Student: The target is a SnoaL-like domain-containing protein from leotiomyceta, possibly just one domain of it. Its site mixes greasy side chains with charges and exposed backbone. How can a helical minibinder cover the greasy parts without stranding polar groups?

The target sequence: MDTSRTSNAEWPSDIPAPAPVKKWLETLFPLLDSKDPDVPEKVARLYTEDAEVHGAAGMAKGTEQIIAARIKSWAVMEERRHELLRVFTSKKDFSDLLLICKLKATLKNGNEVSGEFISHLVFKGDTSVDPKGSLYTIWNDSAPWLKAMGFKIEKPDAE

The starting binder: MEEEDEEDEEFLERVLRRELRKMKKLRKIIRRFVKENRQDSDSIQQSFFEEVIRFFERLERRLERLERKFRRRR

Predicted starting complex, target first:
Amino acid sequence: MDTSRTSNAEWPSDIPAPAPVKKWLETLFPLLDSKDPDVPEKVARLYTEDAEVHGAAGMAKGTEQIIAARIKSWAVMEERRHELLRVFTSKKDFSDLLLICKLKATLKNGNEVSGEFISHLVFKGDTSVDPKGSLYTIWNDSAPWLKAMGFKIEKPDAE
Amino acid sequence: MEEEDEEDEEFLERVLRRELRKMKKLRKIIRRFVKENRQDSDSIQQSFFEEVIRFFERLERRLERLERKFRRRR
């Protein structure tokens, strides 16, 4: 029961978050960092059967593509840790979220890299009972990641 | 050597264009969140604008540098 990836996140202070939404995120984040063979199916079970997950490597739609994307996500990474930093909601039931997150990784080439990213997460189902993710999209600055992977990135301007 | 540089530049250009398209979508989502979170909109709006501005500035600088490099090779 390692909740340290989500336990320090800042949540809206004026709107109580449903416990099942907090548990959904507490469940997801350790799974994203685990190489256990049952993890891809466990991640897919957090989503609806027709969910869209838009990750760094492209879109996965539906259970089987989500499973495959989780397997592929380890192709260049040796070790990683996702942390939830901040939660914003557009609705009082927390069915439509923006998240600020951080990822630290050691790549298989030995390079270490970290960065913040933004996620958009939409739930279906009653968020007070059993929310399922139906849309998950991320935005990040990919340049440090590409550099750590060995792509030649032009020097940043010296401002 | 030039083939590796050209391949890397084409890949980076595709990545930057994709990131710019995603940024436009993020702006729409942020505006919606500000609208729906009326009671704390200045604080939420500032946090998201700072993230979006930093992201735009990085993308703009990278695109400008790539455009200069492509122009010189022609």
């Amino acid at each position: 029961m390692d909740t340290s990836r989500t336990s320090n996140a800042e949540w809206p202070s004026d709107i109580p978050a449903p416990a099942p939404v907090k548990k959904w995120l507490e469940t997801l984040f350790p799974l994203l960092d685990s190489k256990d063979p049952d993890v891809p199916e466990k991640v897919a079970r957090l989503y609806t059967e027709d969910a869209e997950v838009h990750g760094a490597a492209g879109m996965a739609k539906g259970t089987e593509q989500i499973i495959a994307a989780r397997i592929k996500s380890w192709a260049v990474m040796e070790e990683r840790r996702h942390e939830l930093l901040r939660v914003f909601t557009s609705k009082k039931d927390f069915s439509d979220l923006l998240l600020i997150c951080k990822l630290k990784a050691t790549l298989k080439n030995g390079n270490e890299v970290s960065g913040e990213f933004i996620s958009h997460l939409v739930f279906k189902g009653d968020t007070s009972v059993d929310p399922k993710g139906s849309l998950y999209t991320i935005w990040n600055d990919s340049a440090p990641w590409l550099k750590a992977m060995g792509f030649k990135i032009e020097k940043p301007d010296a401002e | 050597m030039e083939e590796e540089d050209e391949e890397d530049e084409e890949f980076l250009e595709r990545v930057l264009r994709r990131e710019l398209r995603k940024m436009k979508k993020l702006r729409k989502i942020i505006r919606r969140f500000v609208k729906e979170n009326r009671q704390d909109s200045d604080s939420i709006q500032q946090s998201f604008f700072e993230e979006v501005i930093r992201f735009f500035e990085r993308l703009e600088r990278r695109l400008e540098r790539l455009e200069r490099k492509f122009r010189r090779r022609r």

Tutor: Take it one step at a time, comparing each variant with the incumbent, the best design so far. All structures and binding changes here are computed, not measured in a lab.

Student: The first step combines F33L, E51M and R62M. Binder Phe33 sits against target Phe88, Thr89, Ser90, Asp96, Leu97 and Leu98. Binder Glu51 has no steady partner, and Arg62 pairs with target Asp141. Would this compromise the hold?

Tutor: Yes, severely, in the prediction. No reliable pose emerges. Lost packing or the lost salt bridge could be responsible, but the substitutions cannot be separated.

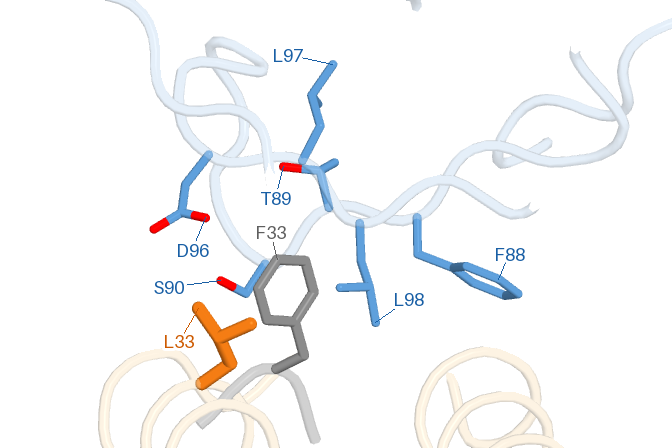
F33L near target Phe88, Asp96 and Leu98, with the old side chain gray, the new one orange and target residues blue. Each close-up shows one of several predicted models, with close polar atoms joined by dashes; only those that persist from model to model count as bonds in the text.

Student: What happens to binding with F33R alone, at that same patch?

Tutor: Predicted binding deteriorates sharply, again without a dependable pose. Burying a charge against target Phe88 and Leu98 is presumably costly, even with Asp96 nearby.

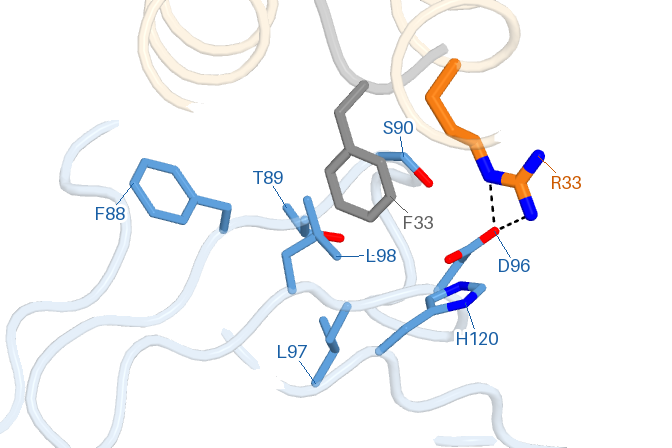
F33R near target Phe88, Asp96, Leu98 and His120.

Student: Suppose we introduce R18Y. Arg18, on the binder's first helix, hydrogen-bonds to the backbone of target Ala56.

Tutor: Binding is expected to improve, making this the incumbent. Tyr18 bonds to the backbone of target Gly55 instead. Glycines leave the backbone exposed, which may suit a flat ring with a hydroxyl.

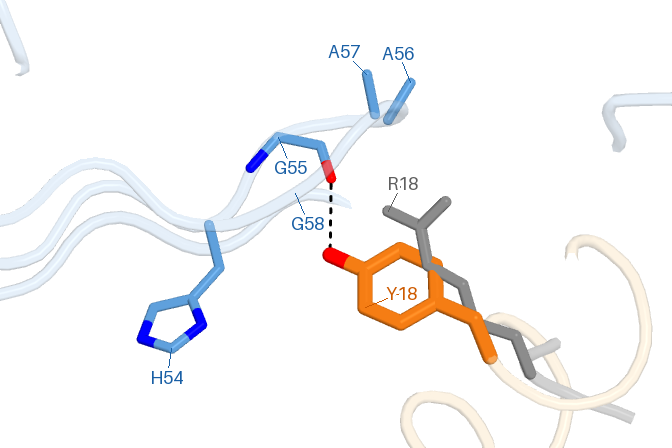
R18Y beside target Gly55, Ala56 and Gly58.

Student: Would F33M, replacing the ring on the target's Phe88 and Leu98 patch, compromise the hold?

Tutor: Unlikely; the modelled hold tightens, and we keep it. Met33 contacts target Phe88, Ser90, Asp96 and Leu98, while binder Glu36 gains a salt bridge to target Lys91. A flexible, uncharged chain may fit this partly polar patch better than a ring or an arginine.

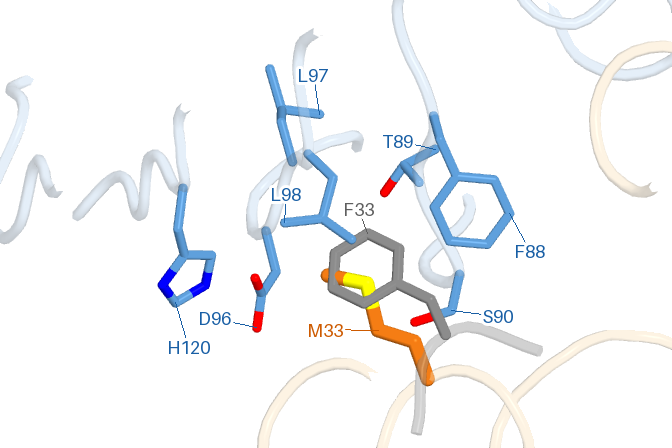
F33M near target Phe88, Ser90, Asp96 and Leu98.

Student: What happens with D8N, Y18M and S41N? Binder Asp8 rests on target Phe151, Tyr18 packs and hydrogen-bonds at target Gly55 and Gly58, and binder Ser41 grazes target Asp14.

Tutor: Predicted binding deteriorates. Asn8 still meets target Phe151, but neither Met18 nor Asn41 finds a steady partner. Losing the tyrosine is a plausible cause, though it is not isolated.

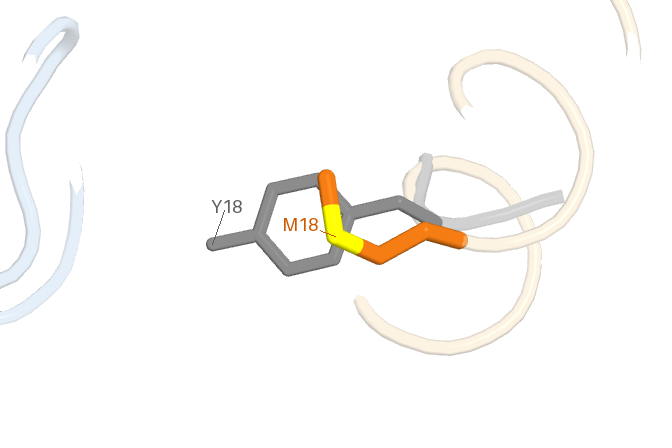
Y18M, with the old binder laid onto the new pose and no target residue close enough to draw.

Student: Suppose we make K22W, E51M and L59F. Binder Lys22 lies along target Trp139 and bonds to the backbone of target Gly55 and Ile138. Binder Glu51 now pairs with target Arg86, and binder Leu59 touches target Asp141.

Tutor: It is predicted to weaken greatly, with no trustworthy pose. The new rings may crowd the interface, and the lysine's amine and glutamate's charge are both gone. Any of these could matter.

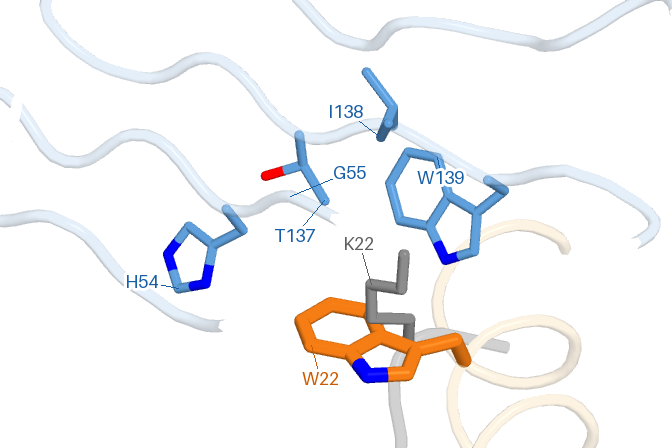
K22W near target Gly55, Ile138 and Trp139.

Student: Would Q45N compromise the hold? Gln45, on the second helix, touches target Pro12 and Phe88 and bonds to the backbone of target Thr89.

Tutor: Unlikely; the computed hold stays about the same, so the incumbent remains. The shorter Asn45 keeps only target Phe88, suggesting that the hydrogen bond contributes little.

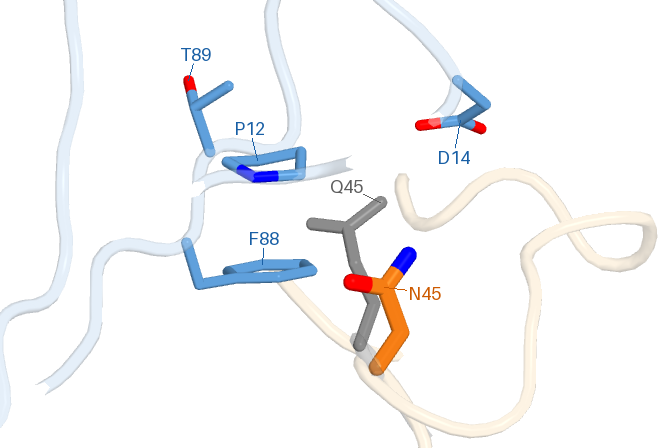
Q45N near target Pro12, Phe88 and Thr89.

Student: What happens with F11I, E36M and F48M? Binder Phe11 meets target Phe151, and Glu36 bonds to target Ser90 and Lys91. Binder Phe48 covers target Arg86, Phe88, Leu98 and Ile100.

Tutor: Binding deteriorates in the prediction. Ile11 keeps its partner, Met48 meets target Glu10, Arg86 and Phe88, and Met36 only brushes target Ser90. Methionine cannot replace the glutamate's polar bonds, which may explain part of the decline.

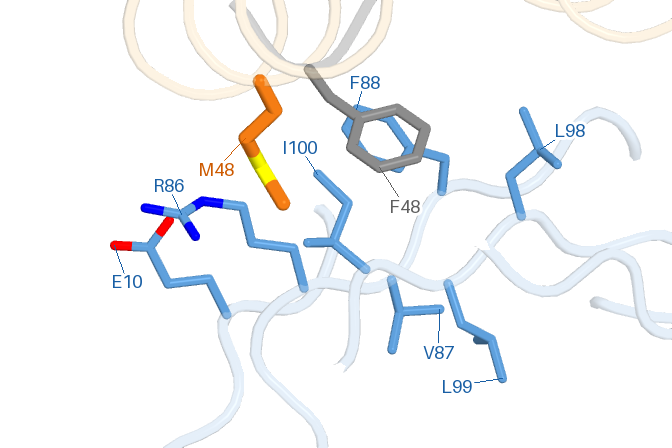
F48M near target Arg86, Phe88, Leu98 and Ile100.

Student: Suppose we introduce R32E, where the binder's arginine forms a salt bridge with target Asp96.

Tutor: Binding is expected to weaken. Glu32 has no steady contact. Since this is a lone substitution, the natural inference is that the target's aspartate favors a positive neighbor over another acid.

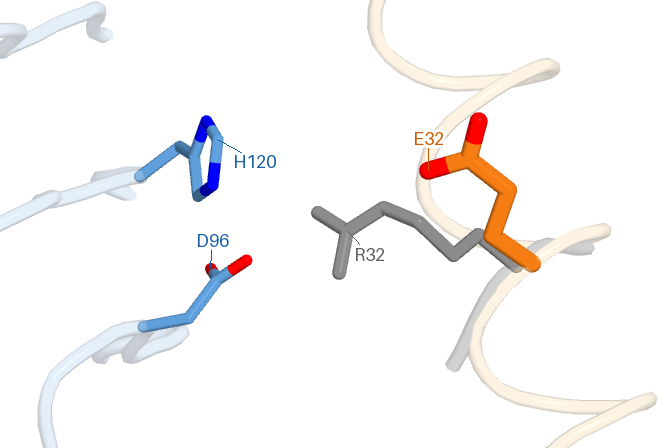
R32E near target Asp96 and His120.

Student: Would F48L compromise the hold, given that ring's spread over target Arg86, Phe88, Leu98 and Ile100?

Tutor: Unlikely; the predicted hold is about level, and the incumbent stays. Leu48 touches only target Phe88, while binder Phe55 picks up target Glu116 and Phe117. The ring at 48 seems dispensable, perhaps because neighbors compensate.

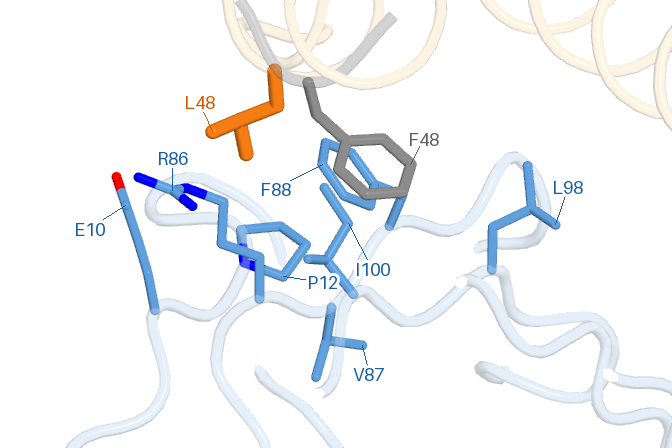
F48L near target Arg86, Phe88 and Ile100.

Student: What happens with K69H? Lys69, late in the second helix, only skims target Glu154.

Tutor: Modelled binding stays about level, so it is not adopted. His69 packs against that glutamate and hydrogen-bonds to it. An exposed hydrogen bond may gain little over the bonds to water it replaces.

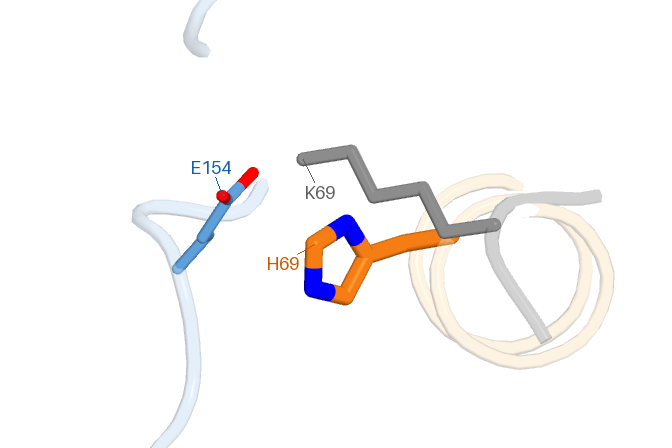
K69H beside target Glu154, with the old binder laid onto the new pose.

Student: Suppose we make M23L. Binder Met23 has only a glancing contact with target Trp139.

Tutor: Binding is predicted to improve, giving a new incumbent. Leu23 is just as marginal a contact, and binder Ile44 newly touches target Glu10. The contacts do not really explain the gain; leucine might steady the binder's own helices.

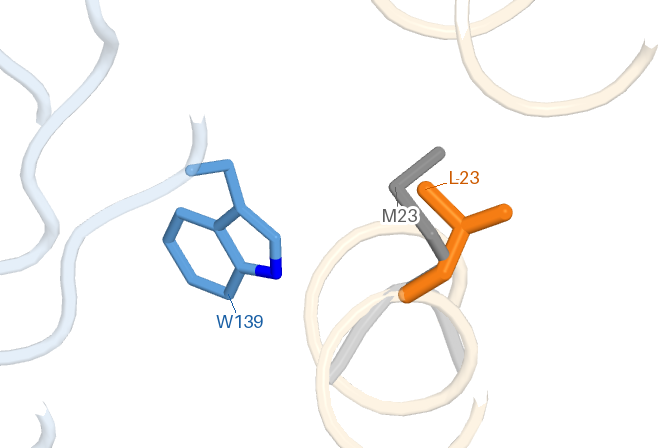
M23L beside target Trp139.

Student: Would L26M compromise the hold? Binder Leu26 rests against target Trp139.

Tutor: Yes, the computed hold is far weaker. Yet Met26 reaches target Leu98 and Ile118 as well as Trp139. Meanwhile, binder Asp42 loses its hydrogen bonds to target Ser13 and Asp14. The longer chain may disturb how the binder sits, so more contacts need not mean a better fit.

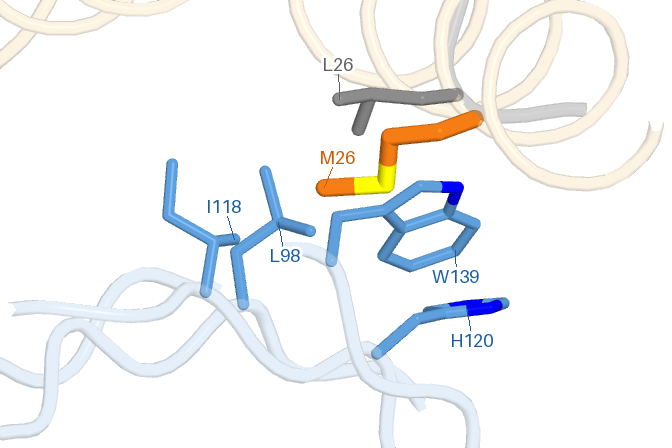
L26M among target Leu98, Ile118, His120 and Trp139.

Student: What happens with E19D, K25L and I29Q? Binder Glu19 bonds to target Ser142, and Lys25 grazes target His54 and Trp139. Binder Ile29 nestles against target Leu98, His120 and Trp139.

Tutor: Predicted binding deteriorates badly, and no convincing pose remains. I suspect the polar glutamine in that greasy spot, but the other substitutions could share the blame.

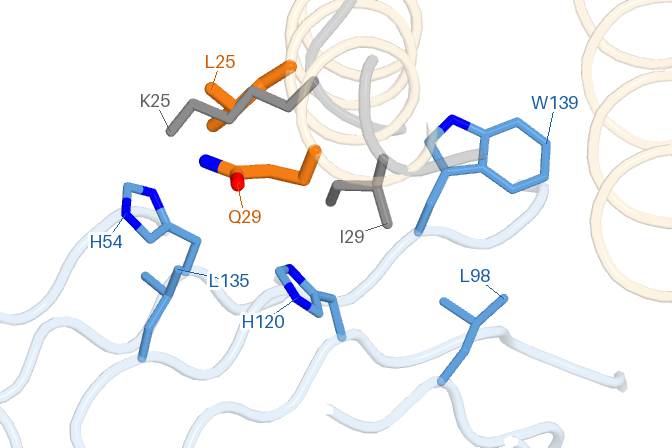
I29Q and K25L near target His54, Leu98, His120 and Trp139.

Student: Suppose we introduce D42N. Asp42, in the binder's loop, bonds to target Ser13 and the backbone of Ser13 and Asp14, despite sharing the latter's charge.

Tutor: Binding is expected to weaken. Asn42 bonds to target Asp14, but the backbone and serine bonds disappear. The carboxylate's ability to accept hydrogen bonds may outweigh the repulsion.

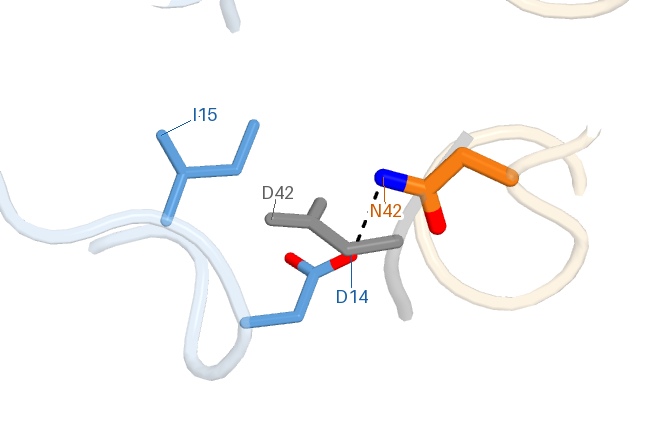
D42N near target Asp14 and Ile15, with the old binder laid onto the new pose.

Student: Would L12F, Y18P and F48Y compromise the hold? Binder Leu12 contacts target Leu146, Phe151 and Ile153. Binder Tyr18 bonds to target Gly55 and Gly58, and Phe48 covers the patch around target Phe88.

Tutor: Yes, heavily in the prediction, and the pose shifts. Phe12 and Pro18 have no steady contacts, although Tyr48 bonds to the backbone of target Glu10 and Val87. Proline lacks the backbone hydrogen a helix needs, making it a suspect, though an unproven one.

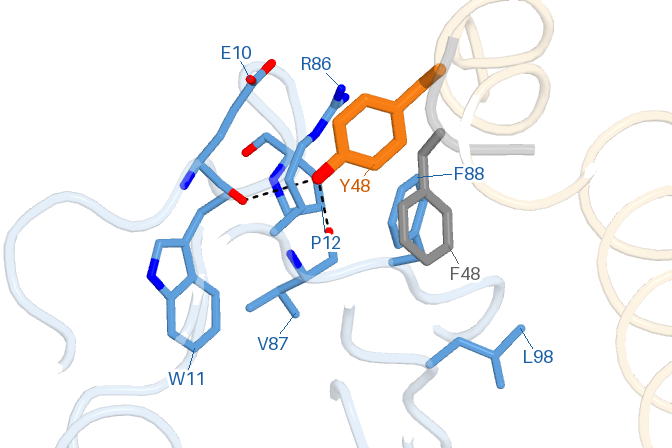
F48Y near target Glu10, Val87 and Phe88.

Student: What happens with F48M, R62K and K69W? Binder Phe48 still covers the patch around target Phe88, while Arg62 and Lys69 form salt bridges with target Asp141 and Glu154, respectively.

Tutor: Predicted binding improves, and all three enter the incumbent. Met48 touches target Pro12 and Phe88, and Lys62 rests on target Asp141 without a salt bridge. Trp69 spreads over target Lys152, Ile153 and Glu154, bonding to the glutamate's backbone. That broad ring may help where histidine did not, but no substitution can take sole credit. F48M also appeared in a combination that fared worse.

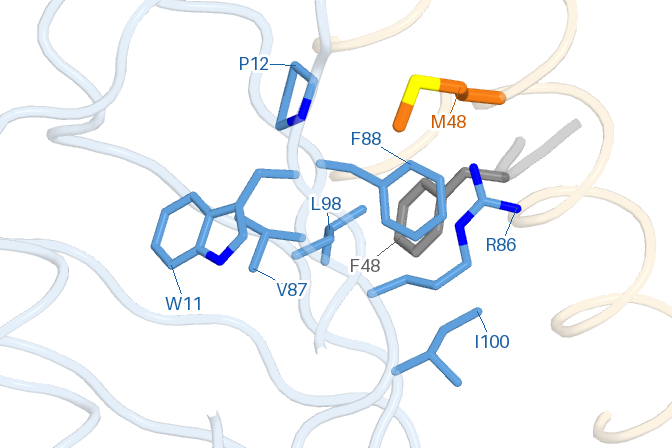
F48M near target Pro12, Arg86 and Phe88.

Student: Suppose we make L16Y, K62R and R73E. Binder Leu16 and Arg73 have no steady partners, and Lys62 leans on target Asp141.

Tutor: Binding is expected to weaken. Arg62 restores the salt bridge, Tyr16 skims target Ser142, Ala143, Leu146 and Ile153, and Glu73 makes no steady contact. Binder Leu66 loses target Ala143, so the tyrosine may be intruding there. This does not establish that lysine beats arginine at 62.

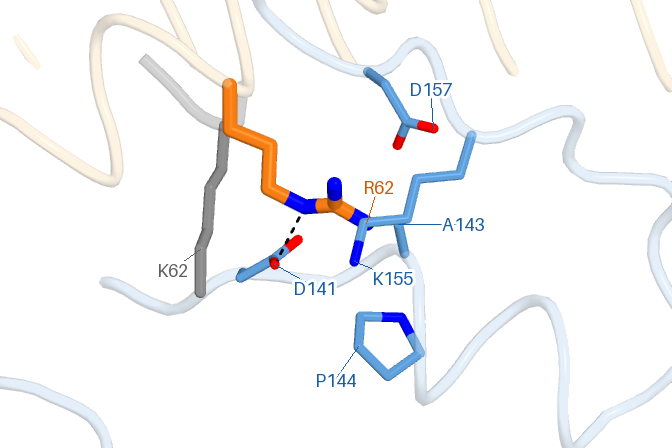
K62R near target Asp141 and Ala143.

Student: Would L26M compromise the hold of this incumbent, where binder Leu26 touches both target Ile118 and Trp139?

Tutor: Yes, the modelled hold is again far weaker. Met26 meets target Ile118 and His120 but not Trp139, and binder Ile29 loses target Leu98 and Trp139. The details differ from before, but both results suggest that leucine's compact, branched shape seats the helix better.

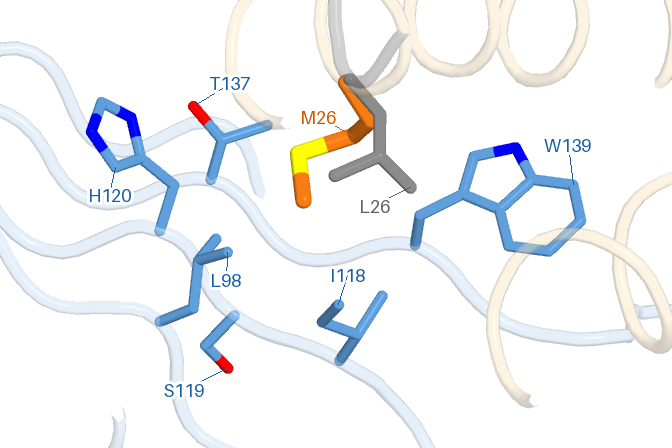
L26M among target Ile118, His120 and Trp139.

Student: Which design comes out best overall?

Tutor: The one carrying R18Y, M23L, F33M, F48M, R62K and K69W. It is predicted to bind far better than the start, with a confidently modelled interface.

Its sequence: MEEEDEEDEEFLERVLRYELRKLKKLRKIIRRMVKENRQDSDSIQQSMFEEVIRFFERLERKLERLERWFRRRR

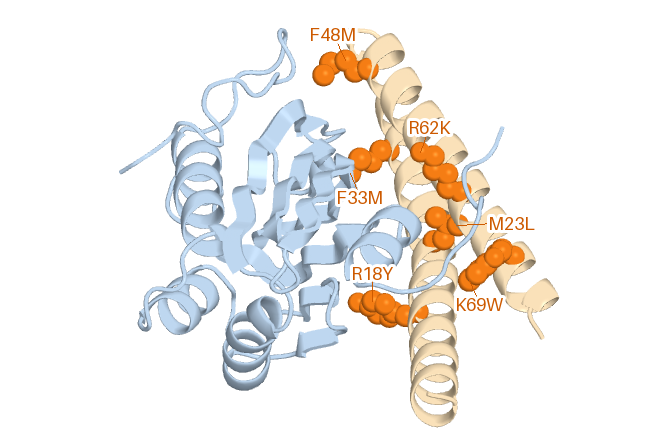
The final complex, with the target pale blue, the binder pale orange and side chains that differ from the start as orange spheres.

Student: So what does this target want from a binder?

Tutor: The predictions favor a closely fitted hydrophobic center: binder Leu26 and Ile29 against the target's Leu98, Ile118, His120 and Trp139, with flexible Met33 beside them. Binder Leu23 is favored too, for unclear reasons. On the second helix, position 48 accepts phenylalanine or leucine against target Phe88, and methionine in the final combination.

Around that center, they favor Tyr18 against the target's glycine backbone, a positive residue at 32 for target Asp96, and aspartate at 42 for the target's Ser13 loop. The best design also has Lys22 along target Trp139, Glu36 at target Lys91, Glu51 at target Arg86, and Leu12 and Trp69 around target Ile153, though these changed only in groups.

The predictions argue against methionine at 26, arginine at 33, glutamate at 32 and asparagine at 42. Less directly, they discourage a polar residue at 29 or proline within the first helix. Here they favor side chains that fit their spot over those that merely add a contact.